The target is an OmpR/PhoB-type domain-containing protein from Enterobacterales.

Target sequence (residues unprefixed): MMERNLFGFIIDNDIQLDIANKRLVRINSLSPDKLVLFSAVTLNDAMMRLLVFLLLQHGNGEELSKNEILKKVWDDNHYSSSSQKLWQTVKELRLRLSAIGLPHDFIVNVRGSGYTLNNPVVTPLFYE

Starting antibody Fv (heavy H: and light L:, each numbered sequentially): VH: QVQLVQSGAEVKKPGASVKVSCKASGYTFTQYYMEWVRQAPRQGLEWMGEIAPANGKTRLNQKFKDRVTMTRDTSTSTVYMELSSLRSEDTAVYYCARLGEGDDGIYWGQGTLVTVSS VL: DIVMTQTPLSLSVTPGQPASISCRSSQSFKESDPVIELYWYLHKPGQPPQLLIYEASNRASGVPDRFSGSGSGTDFTLKISRVEAEDVGVYYCMQDLQRPFTFGGGTKVEIK

Predicted starting complex, target first:
């Protein structure tokens, strides 16, 4: 029996994704060699759902299909999906990720497969 | 403003190799895979493979796997496709292309004619 | 590999008349998928391929409304309601559902 509830993620040991508050927060002191514009950024609902889905599927080395992303992020949540909505959400999400200090190629476009993460270190966080 | 600029036409003999370059500008080079597609005279379009500029990972059409090498140089935002053991049927225009979403996301290089003749 | 079979191989069309091009896939596109990963390109000599239709039925930006795409499952159609001189070239369908990405054999459209 699975009794765990996902709360968030730690990304590259530096950044926490807080699902309930739709927020990325830098949790470690800044390295002297990093340029970071913000210590926290807010995500909208679509950006949050997309990032959570990508983080959950990371680490298997395979890209998700575009149709799987569209279903999981929009259709299953009772929103209409489209390739343009996905593209726009990725564009906005990239701006937020870059602002908190993640690399601008953290998300990579893959024709036919949609989008994948560029090899981050990801630790899921659960309530008991 | 996205541009893909390819190296110039080449004439090669059978058995030689050719290396075609594709320099990207106007976008973040490492965010997108780059595709290679060729078209022989009076033949259809044929996907050759792709490279991820972020890490150099490739996926190649099995037809070319043993003869094609794709590389990139992130410092110059350039991808390369090298085709070895050339045959006359390799005479074609070779294109690089960047994938994206909708009409704003698909860009093609101008093409590079490679002629293989004895 | 997914084989894309195009018919006809060529069309000779009087200007102003319609044209229809068929593409059949060796593998069915799923009805339950939000988008159909099927594309139509026009390739004119001396130019790179030009995207006309994405996701089976959506016109790319700048493509005239005389072009329309339709189909599902294994059978897809590109229609040109009134062929114009600028429409001359070779038309290809393409799938990016799985690698290797594959094109149809092409349909050459000419003006009579």
């Amino acid at each position: 029996m699975m009794e765990r509830n996902l709360f968030g993620f730690i990304i590259d040991n530096d950044i926490q994704l807080d699902i309930a508050n739709k927020r990325l927060v830098r949790i470690n002191s800044l390295s002297p060699d990093k340029l970071v514009l913000f210590s926290a950024v807010t995500l909208n609902d679509a950006m949050m759902r997309l990032l959570v889905f990508l983080l959950l599927q990371h680490g298997n080395g395979e890209e998700l299909s575009k149709n799987e992303i569209l279903k999981k992020v929009w259709d299953d949540n009772h929103y209409s999906s489209s390739s343009q909505k996905l593209w726009q959400t990725v564009k906005e999400l990239r701006l937020r990720l870059s602002a908190i200090g993640l690399p601008h190629d953290f998300i990579v476009n893959v024709r036919g497969s949609g989008y994948t993460l560029n090899n981050p270190v990801v630790t899921p966080l659960f309530y008991e | 403003q996205v541009q893909l600029v390819q190296s110039g036409a080449e004439v090669k003999k059978p058995g030689a190799s050719v290396k075609v370059s594709c320099k990207a500008s106007g976008y973040t080079f490492t965010q997108y895979y780059m595709e290679w597609v060729r078209q022989a005279p009076r033949q259809g379009l044929e996907w050759m493979g792709e490279i991820a500029p972020a890490n150099g990972k490739t996926r190649l059409n099995q037809k070319f796997k043993d003869r094609v090498t794709m590389t990139r140089d992130t410092s110059t935002s350039t991808v390369y496709m090298e085709l070895s053991s050339l045959r006359s049927e390799d005479t074609a225009v070779y294109y690089c292309a960047r994938l994206g979403e909708g009409d704003d996301g698909i860009y093609w290089g101008q093409g590079t004619l490679v002629t293989v003749s004895s | 590999d997914i084989v894309m079979t195009q018919t006809p191989l060529s069309l000779s069309v009087t200007p102003g008349q319609p044209a229809s091009i068929s593409c059949r896939s060796s593998q069915s596109f799923k009805e339950s998928d939000p988008v159909i990963e099927l594309y139509w390109y026009l390739h004119k000599p001396g130019q790179p391929p030009q995207l006309l239709i994405y996701e089976a039925s959506n016109r790319a930006s700048g493509v005239p409304d005389r072009f329309s795409g339709s189909g599902s499952g294994t059978d897809f159609t590109l229609k040109i309601s009134r062929v114009e001189a600028e429409d001359v070239g070779v038309y290809y369908c393409m799938q990016d559902l799985q690698r290797p990405f594959t094109f149809g054999g092409g349909t050459k459209v000419e003006i009579k």

Every structure and every verdict on binding here comes from a computed prediction, not a measurement.

## Variant 1

Problem. L:D33 rests against N67 and forms a salt bridge with K71, while L:R99 hydrogen-bonds to S113 and the R111 backbone. What does L:D33->L + L:R99->K do?

Solution. The variant scores below the starting design, which remains the running best. Leucine keeps the N67 contact but cannot pair with K71, lysine only grazes V110, R111 and S113, and L:Y39 leaves R111. Lost polar bonds at either site could be responsible.

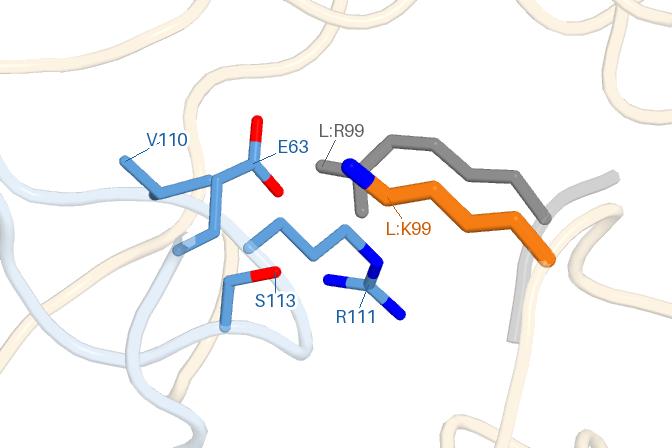
L:R99->K near E63, V110, R111 and S113, with the old side chain gray, the new one orange and target residues blue. The close-ups each come from a single predicted structure, whose polar contacts are dashed; the text follows the consensus of the predictions, so the two can differ.

## Variant 2

Problem. H:Q31 lies against R94, H104 and D105 and hydrogen-bonds to the H104 and N109 backbones. How does H:Q31->H fare?

Solution. The swap is predicted to destabilize the complex and is dropped. Histidine keeps those bonds, and L:Y39 gains one to R111. However, H:H31 no longer packs against D105, and H:T30 loses its hydrogen bond there, so a looser hold on D105 is the likely cost.

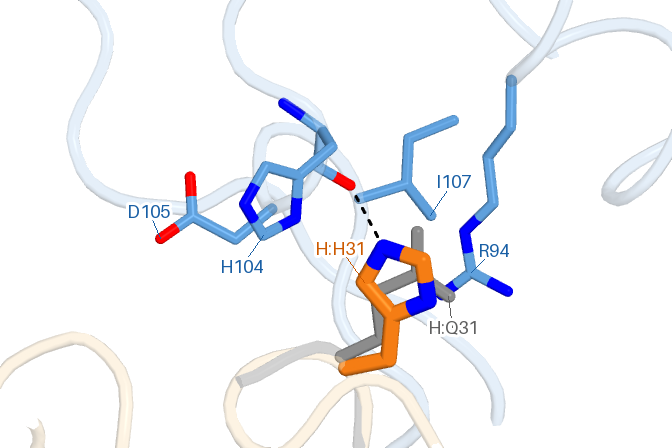
H:Q31->H beside R94, H104, D105 and I107.

## Variant 3

Problem. H:Y33 contacts V108 and V110 and pairs backbones with N109; L:R99 bonds to R111 and S113. What follows from H:Y33->F + L:R99->K?

Solution. This pair scores below the running best and is discarded. Phenylalanine retains N109 and V110 but loses V108, while the shorter lysine merely brushes R111. L:R99->K also appears in variant 1, which casts suspicion on it without isolating it.

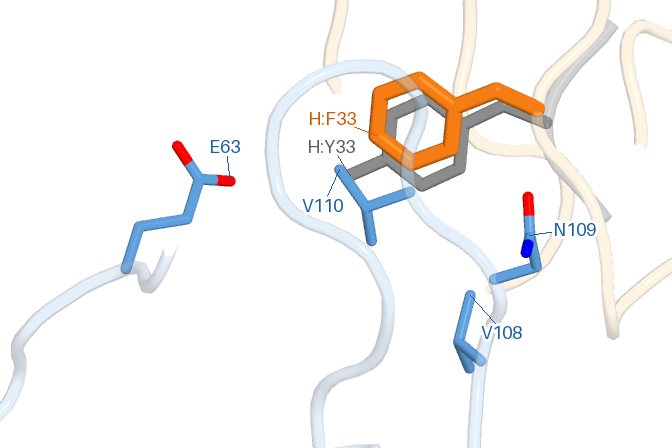
H:Y33->F with E63, V108, N109 and V110.

## Variant 4

Problem. H:T30 hydrogen-bonds to D105, and L:P34 sits against the helix residues N67, L70 and K71. What is expected of H:T30->Y + L:P34->L?

Solution. The swaps are predicted to destabilize the complex greatly, and neither is kept. No reliable bound structure emerges, so contacts cannot explain the result. Larger side chains may fit poorly, or losing proline may loosen CDR-L1.

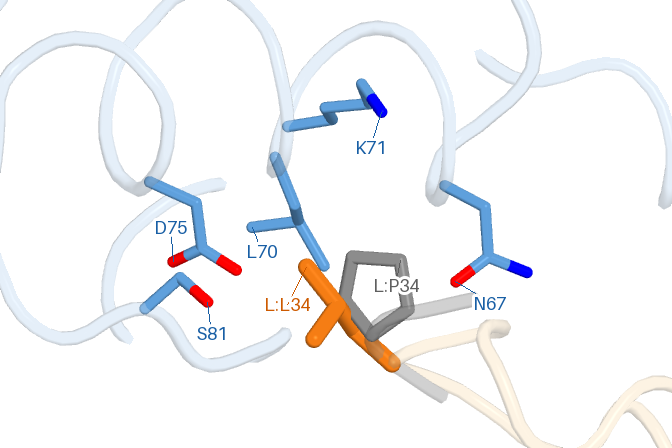
L:P34->L with N67, L70, K71, D75 and S81.

## Variant 5

Problem. H:Y33 lies along the V108–V110 strand, while H:A54 in CDR-H2 only skims D105 and N118. How does H:Y33->A + H:A54->P compare?

Solution. It scores above the running best and replaces it. Alanine preserves the N109 backbone bond and the V110 contact, proline settles against V108 and N118, and L:R99 gains a salt bridge with E63. Proline plausibly takes over the nonpolar V108 contact from tyrosine, though neither swap is tested alone.

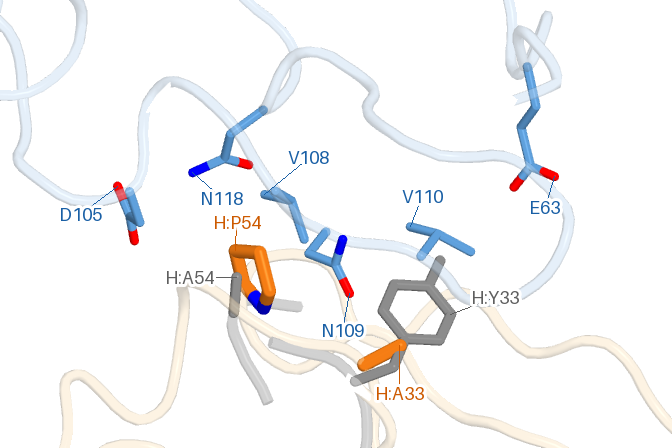
H:Y33->A + H:A54->P near D105, V108, N109, V110 and N118.

## Variant 6

Problem. L:P34 meets N67, L70 and K71, and L:F101 in CDR-L3 lies against R111 and G112. What happens with L:P34->D + L:F101->D?

Solution. The variant scores far below the running best and is set aside. Its placement is too uncertain to read contacts from. Putting charges where nonpolar rings had packed could be costly at either site.

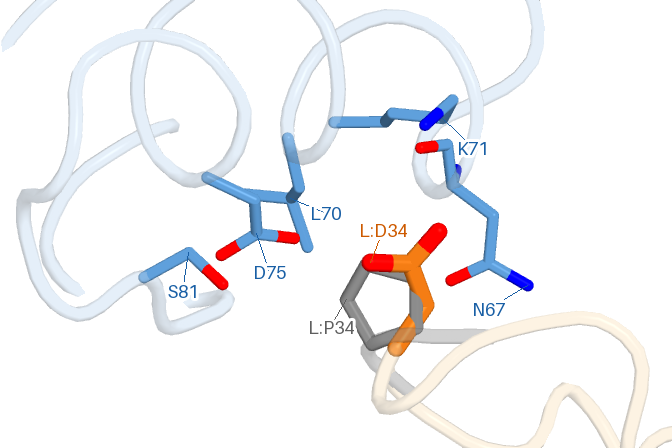
L:P34->D with N67, L70, K71, D75 and S81.

## Variant 7

Problem. L:P34 rests on N67, L70 and K71; neighboring L:V35 touches K66 and L70 and bonds through its backbone to N67. What does L:P34->G + L:V35->I bring?

Solution. A large destabilization is predicted, so the running best stands. There is no trustworthy arrangement to inspect. Glycine may make the loop too flexible, or isoleucine may crowd the helix.

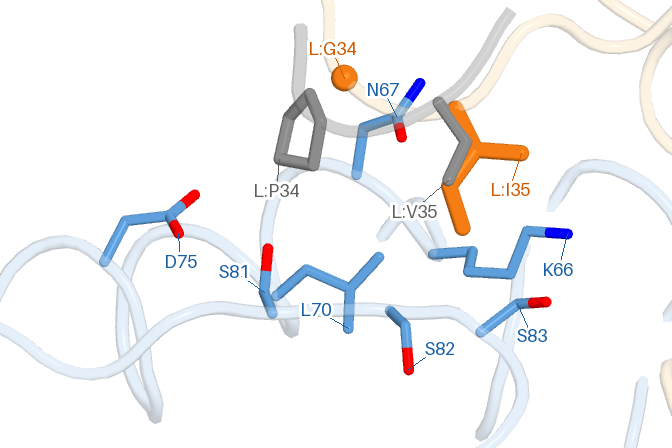
L:P34->G + L:V35->I near K66, N67, L70 and D75.

## Variant 8

Problem. In CDR-H3, H:L99 leans on R111 and H:D103 scarcely reaches Q84. What is the effect of H:L99->E + H:D103->F?

Solution. Together they are predicted to stabilize the complex, and both carry forward. Glutamate still lies against R111, phenylalanine packs against Q84, and framework residue L:Y41 gains a hydrogen bond to R111. Negative charge near the arginine may help even without a salt bridge, as may the ring's broader surface; their shares are unknown.

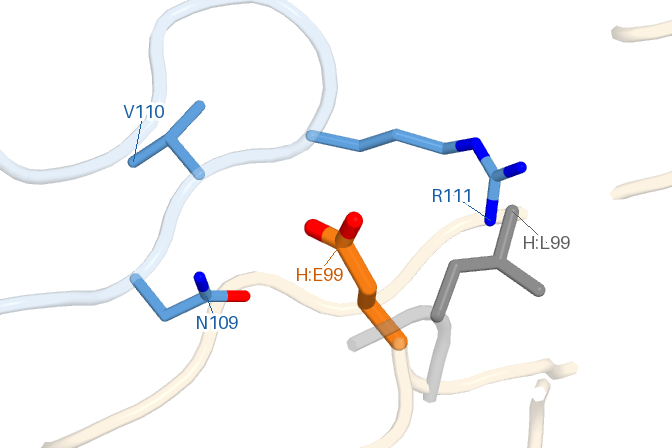
H:L99->E beside N109, V110 and R111.

## Variant 9

Problem. L:M94 in CDR-L3 also packs against R111. Where does L:M94->E land?

Solution. It scores about level with the running best and is not adopted. Both L:E94 and H:E35 form salt bridges with R111, but L:Y41 loses its hydrogen bond. That loss and the cost of burying charge may cancel the gains.

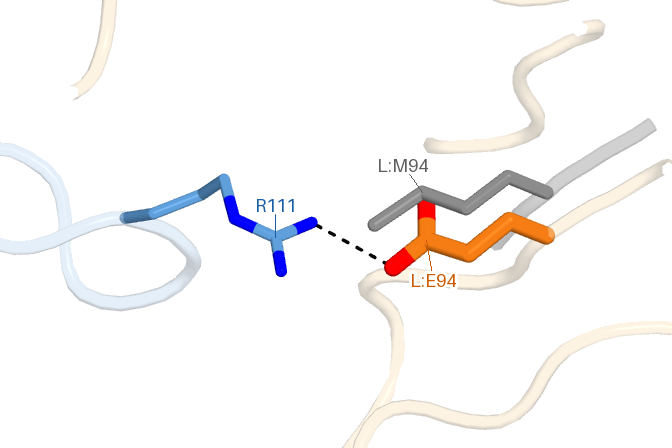
L:M94->E beside R111.

## Variant 10

Problem. H:I106 in CDR-H3 makes only glancing contact with R111. What comes of H:I106->E?

Solution. Scoring above the running best, this variant takes its place. The glutamate forms a salt bridge with R111, and H:E35 now packs against that arginine too. The benefit probably comes from adding a charge pair where little packing is sacrificed.

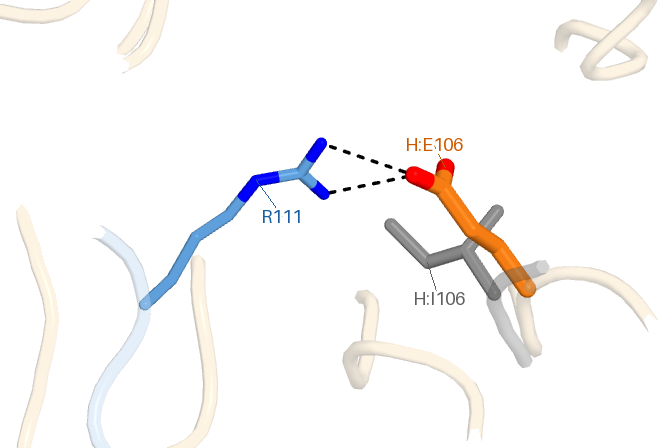
H:I106->E beside R111.

## Variant 11

Problem. L:S32 brushes K71, while L:D33 pairs with its charge and touches N67. How does L:S32->D + L:D33->E perform?

Solution. Predicted stability is essentially unchanged, and the running best stays. L:E33 preserves the aspartate's contacts, while L:D32 remains marginal. New hydrogen bonds from the H:Q31 backbone to R94 and from H:E101 to Y115 bring no evident gain. Either acid at L:33 seems to satisfy K71.

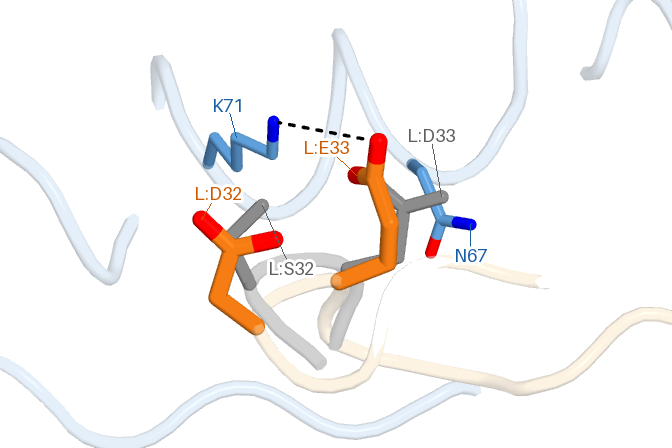
L:S32->D + L:D33->E near N67 and K71.

## Variant 12

Problem. H:Q31 now packs against R94 and H104 and bonds to the H104 and N109 backbones; L:P34 contacts N67, L70 and K71. What about H:Q31->T + L:P34->W?

Solution. The pair is predicted to destabilize the complex and is left behind. Threonine touches D105 but loses R94 and the H104 hydrogen bond. Tryptophan keeps the helix contacts and adds a hydrogen bond to D75. Threonine's shorter reach or the loss of proline's rigidity may outweigh the additions.

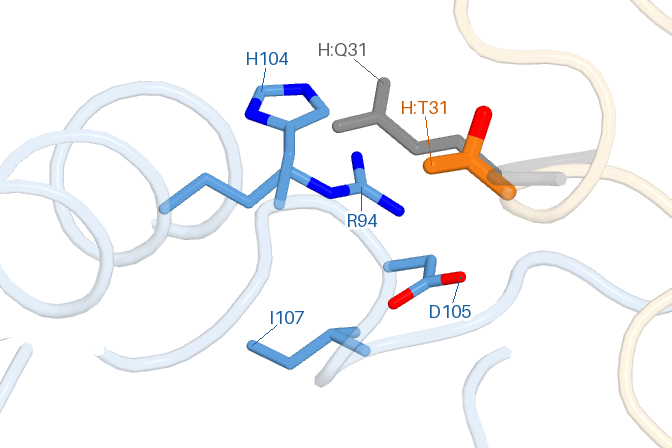
H:Q31->T with R94, H104, D105 and I107.

## Variant 13

Problem. H:R59 forms a salt bridge with E63; L:E55 forms one with K66 and hydrogen-bonds to S83. What results from H:R59->Y + L:E55->H?

Solution. The variant roughly ties the running best, which is retained. Tyrosine hydrogen-bonds to E63 and touches V110, while histidine bonds to K66 and S83. Elsewhere, H:E99 pairs with K66, and H:E50 bonds to the R111 backbone as L:Y41 loses its bond to that residue. The replacements apparently compensate for the lost salt bridges.

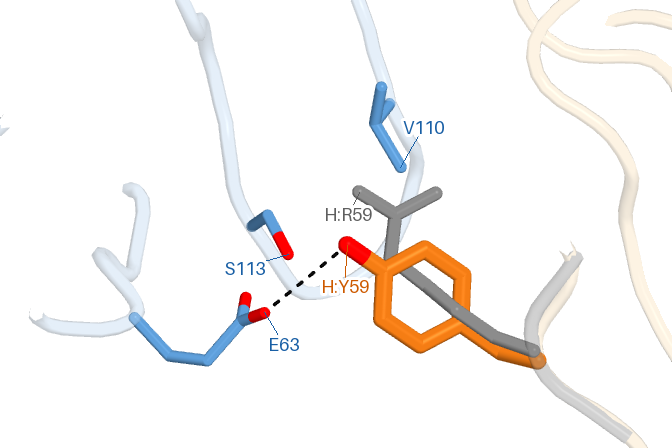
H:R59->Y near E63, V110 and S113.

## Variant 14

Problem. H:E101 rests against W87 and hydrogen-bonds to it, while L:E37 now only skims K66, N67 and G112. How does H:E101->K + L:E37->Y turn out?

Solution. It scores below the running best and is not kept. Lysine touches W87 without the hydrogen bond. Tyrosine packs against K66 and N67 and bonds to their backbones, but packing is lost between H:E99 and R111, L:V35 and L70, and L:F101 and G112. The ring may displace its neighbors, or lysine may suit this positively charged surface poorly.

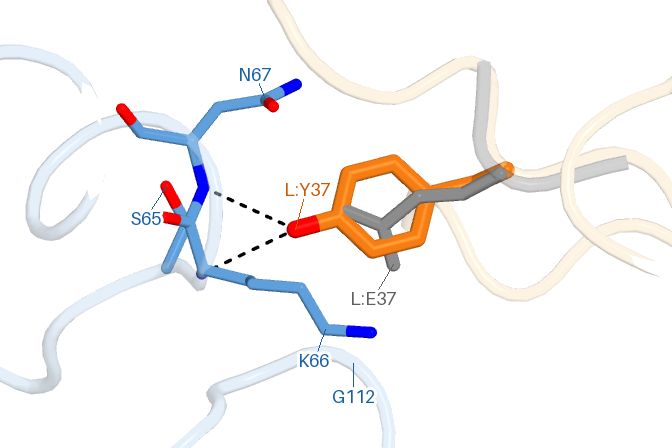
L:E37->Y with S65, K66, N67 and G112.

## What the predictions favor

The overall best is variant 10, which carries H:Y33->A + H:A54->P + H:L99->E + H:D103->F + H:I106->E and scores far above the start, with a confidently modelled interface.

Final sequence: VH: QVQLVQSGAEVKKPGASVKVSCKASGYTFTQYAMEWVRQAPRQGLEWMGEIAPPNGKTRLNQKFKDRVTMTRDTSTSTVYMELSSLRSEDTAVYYCAREGEGFDGEYWGQGTLVTVSS VL: DIVMTQTPLSLSVTPGQPASISCRSSQSFKESDPVIELYWYLHKPGQPPQLLIYEASNRASGVPDRFSGSGSGTDFTLKISRVEAEDVGVYYCMQDLQRPFTFGGGTKVEIK

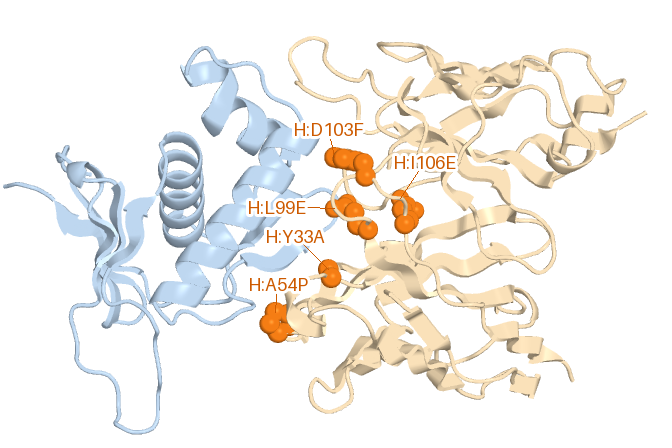
The final complex, with the target pale blue, the binder pale orange and side chains that differ from the start as orange spheres.

The predictions favor an acidic, partly aromatic pocket around R111: salt bridges from H:E106 and L:D96, packing from H:E35, H:E99 and L:F101, and a hydrogen bond from L:Y41. An acid at L:94 offers no clear advantage.

From H104 to V110, they favor H:T30 bonded to D105, glutamine at H:31, backbone pairing with N109, and small H:A33 combined with H:P54. Against the helices, the preferred design places L:P34 and L:V35 on L70, an acid at L:33 by K71, an aromatic H:F103 on Q84 and H:E101 on W87. H:59 and L:55 together tolerate other hydrogen-bonding side chains.

The swaps to avoid are histidine or threonine at H:31, lysine at L:99, H:E101->K with L:E37->Y, and especially replacements of L:P34. Of these, only H:Q31->H is tested alone, so the other cautions rest on paired swaps.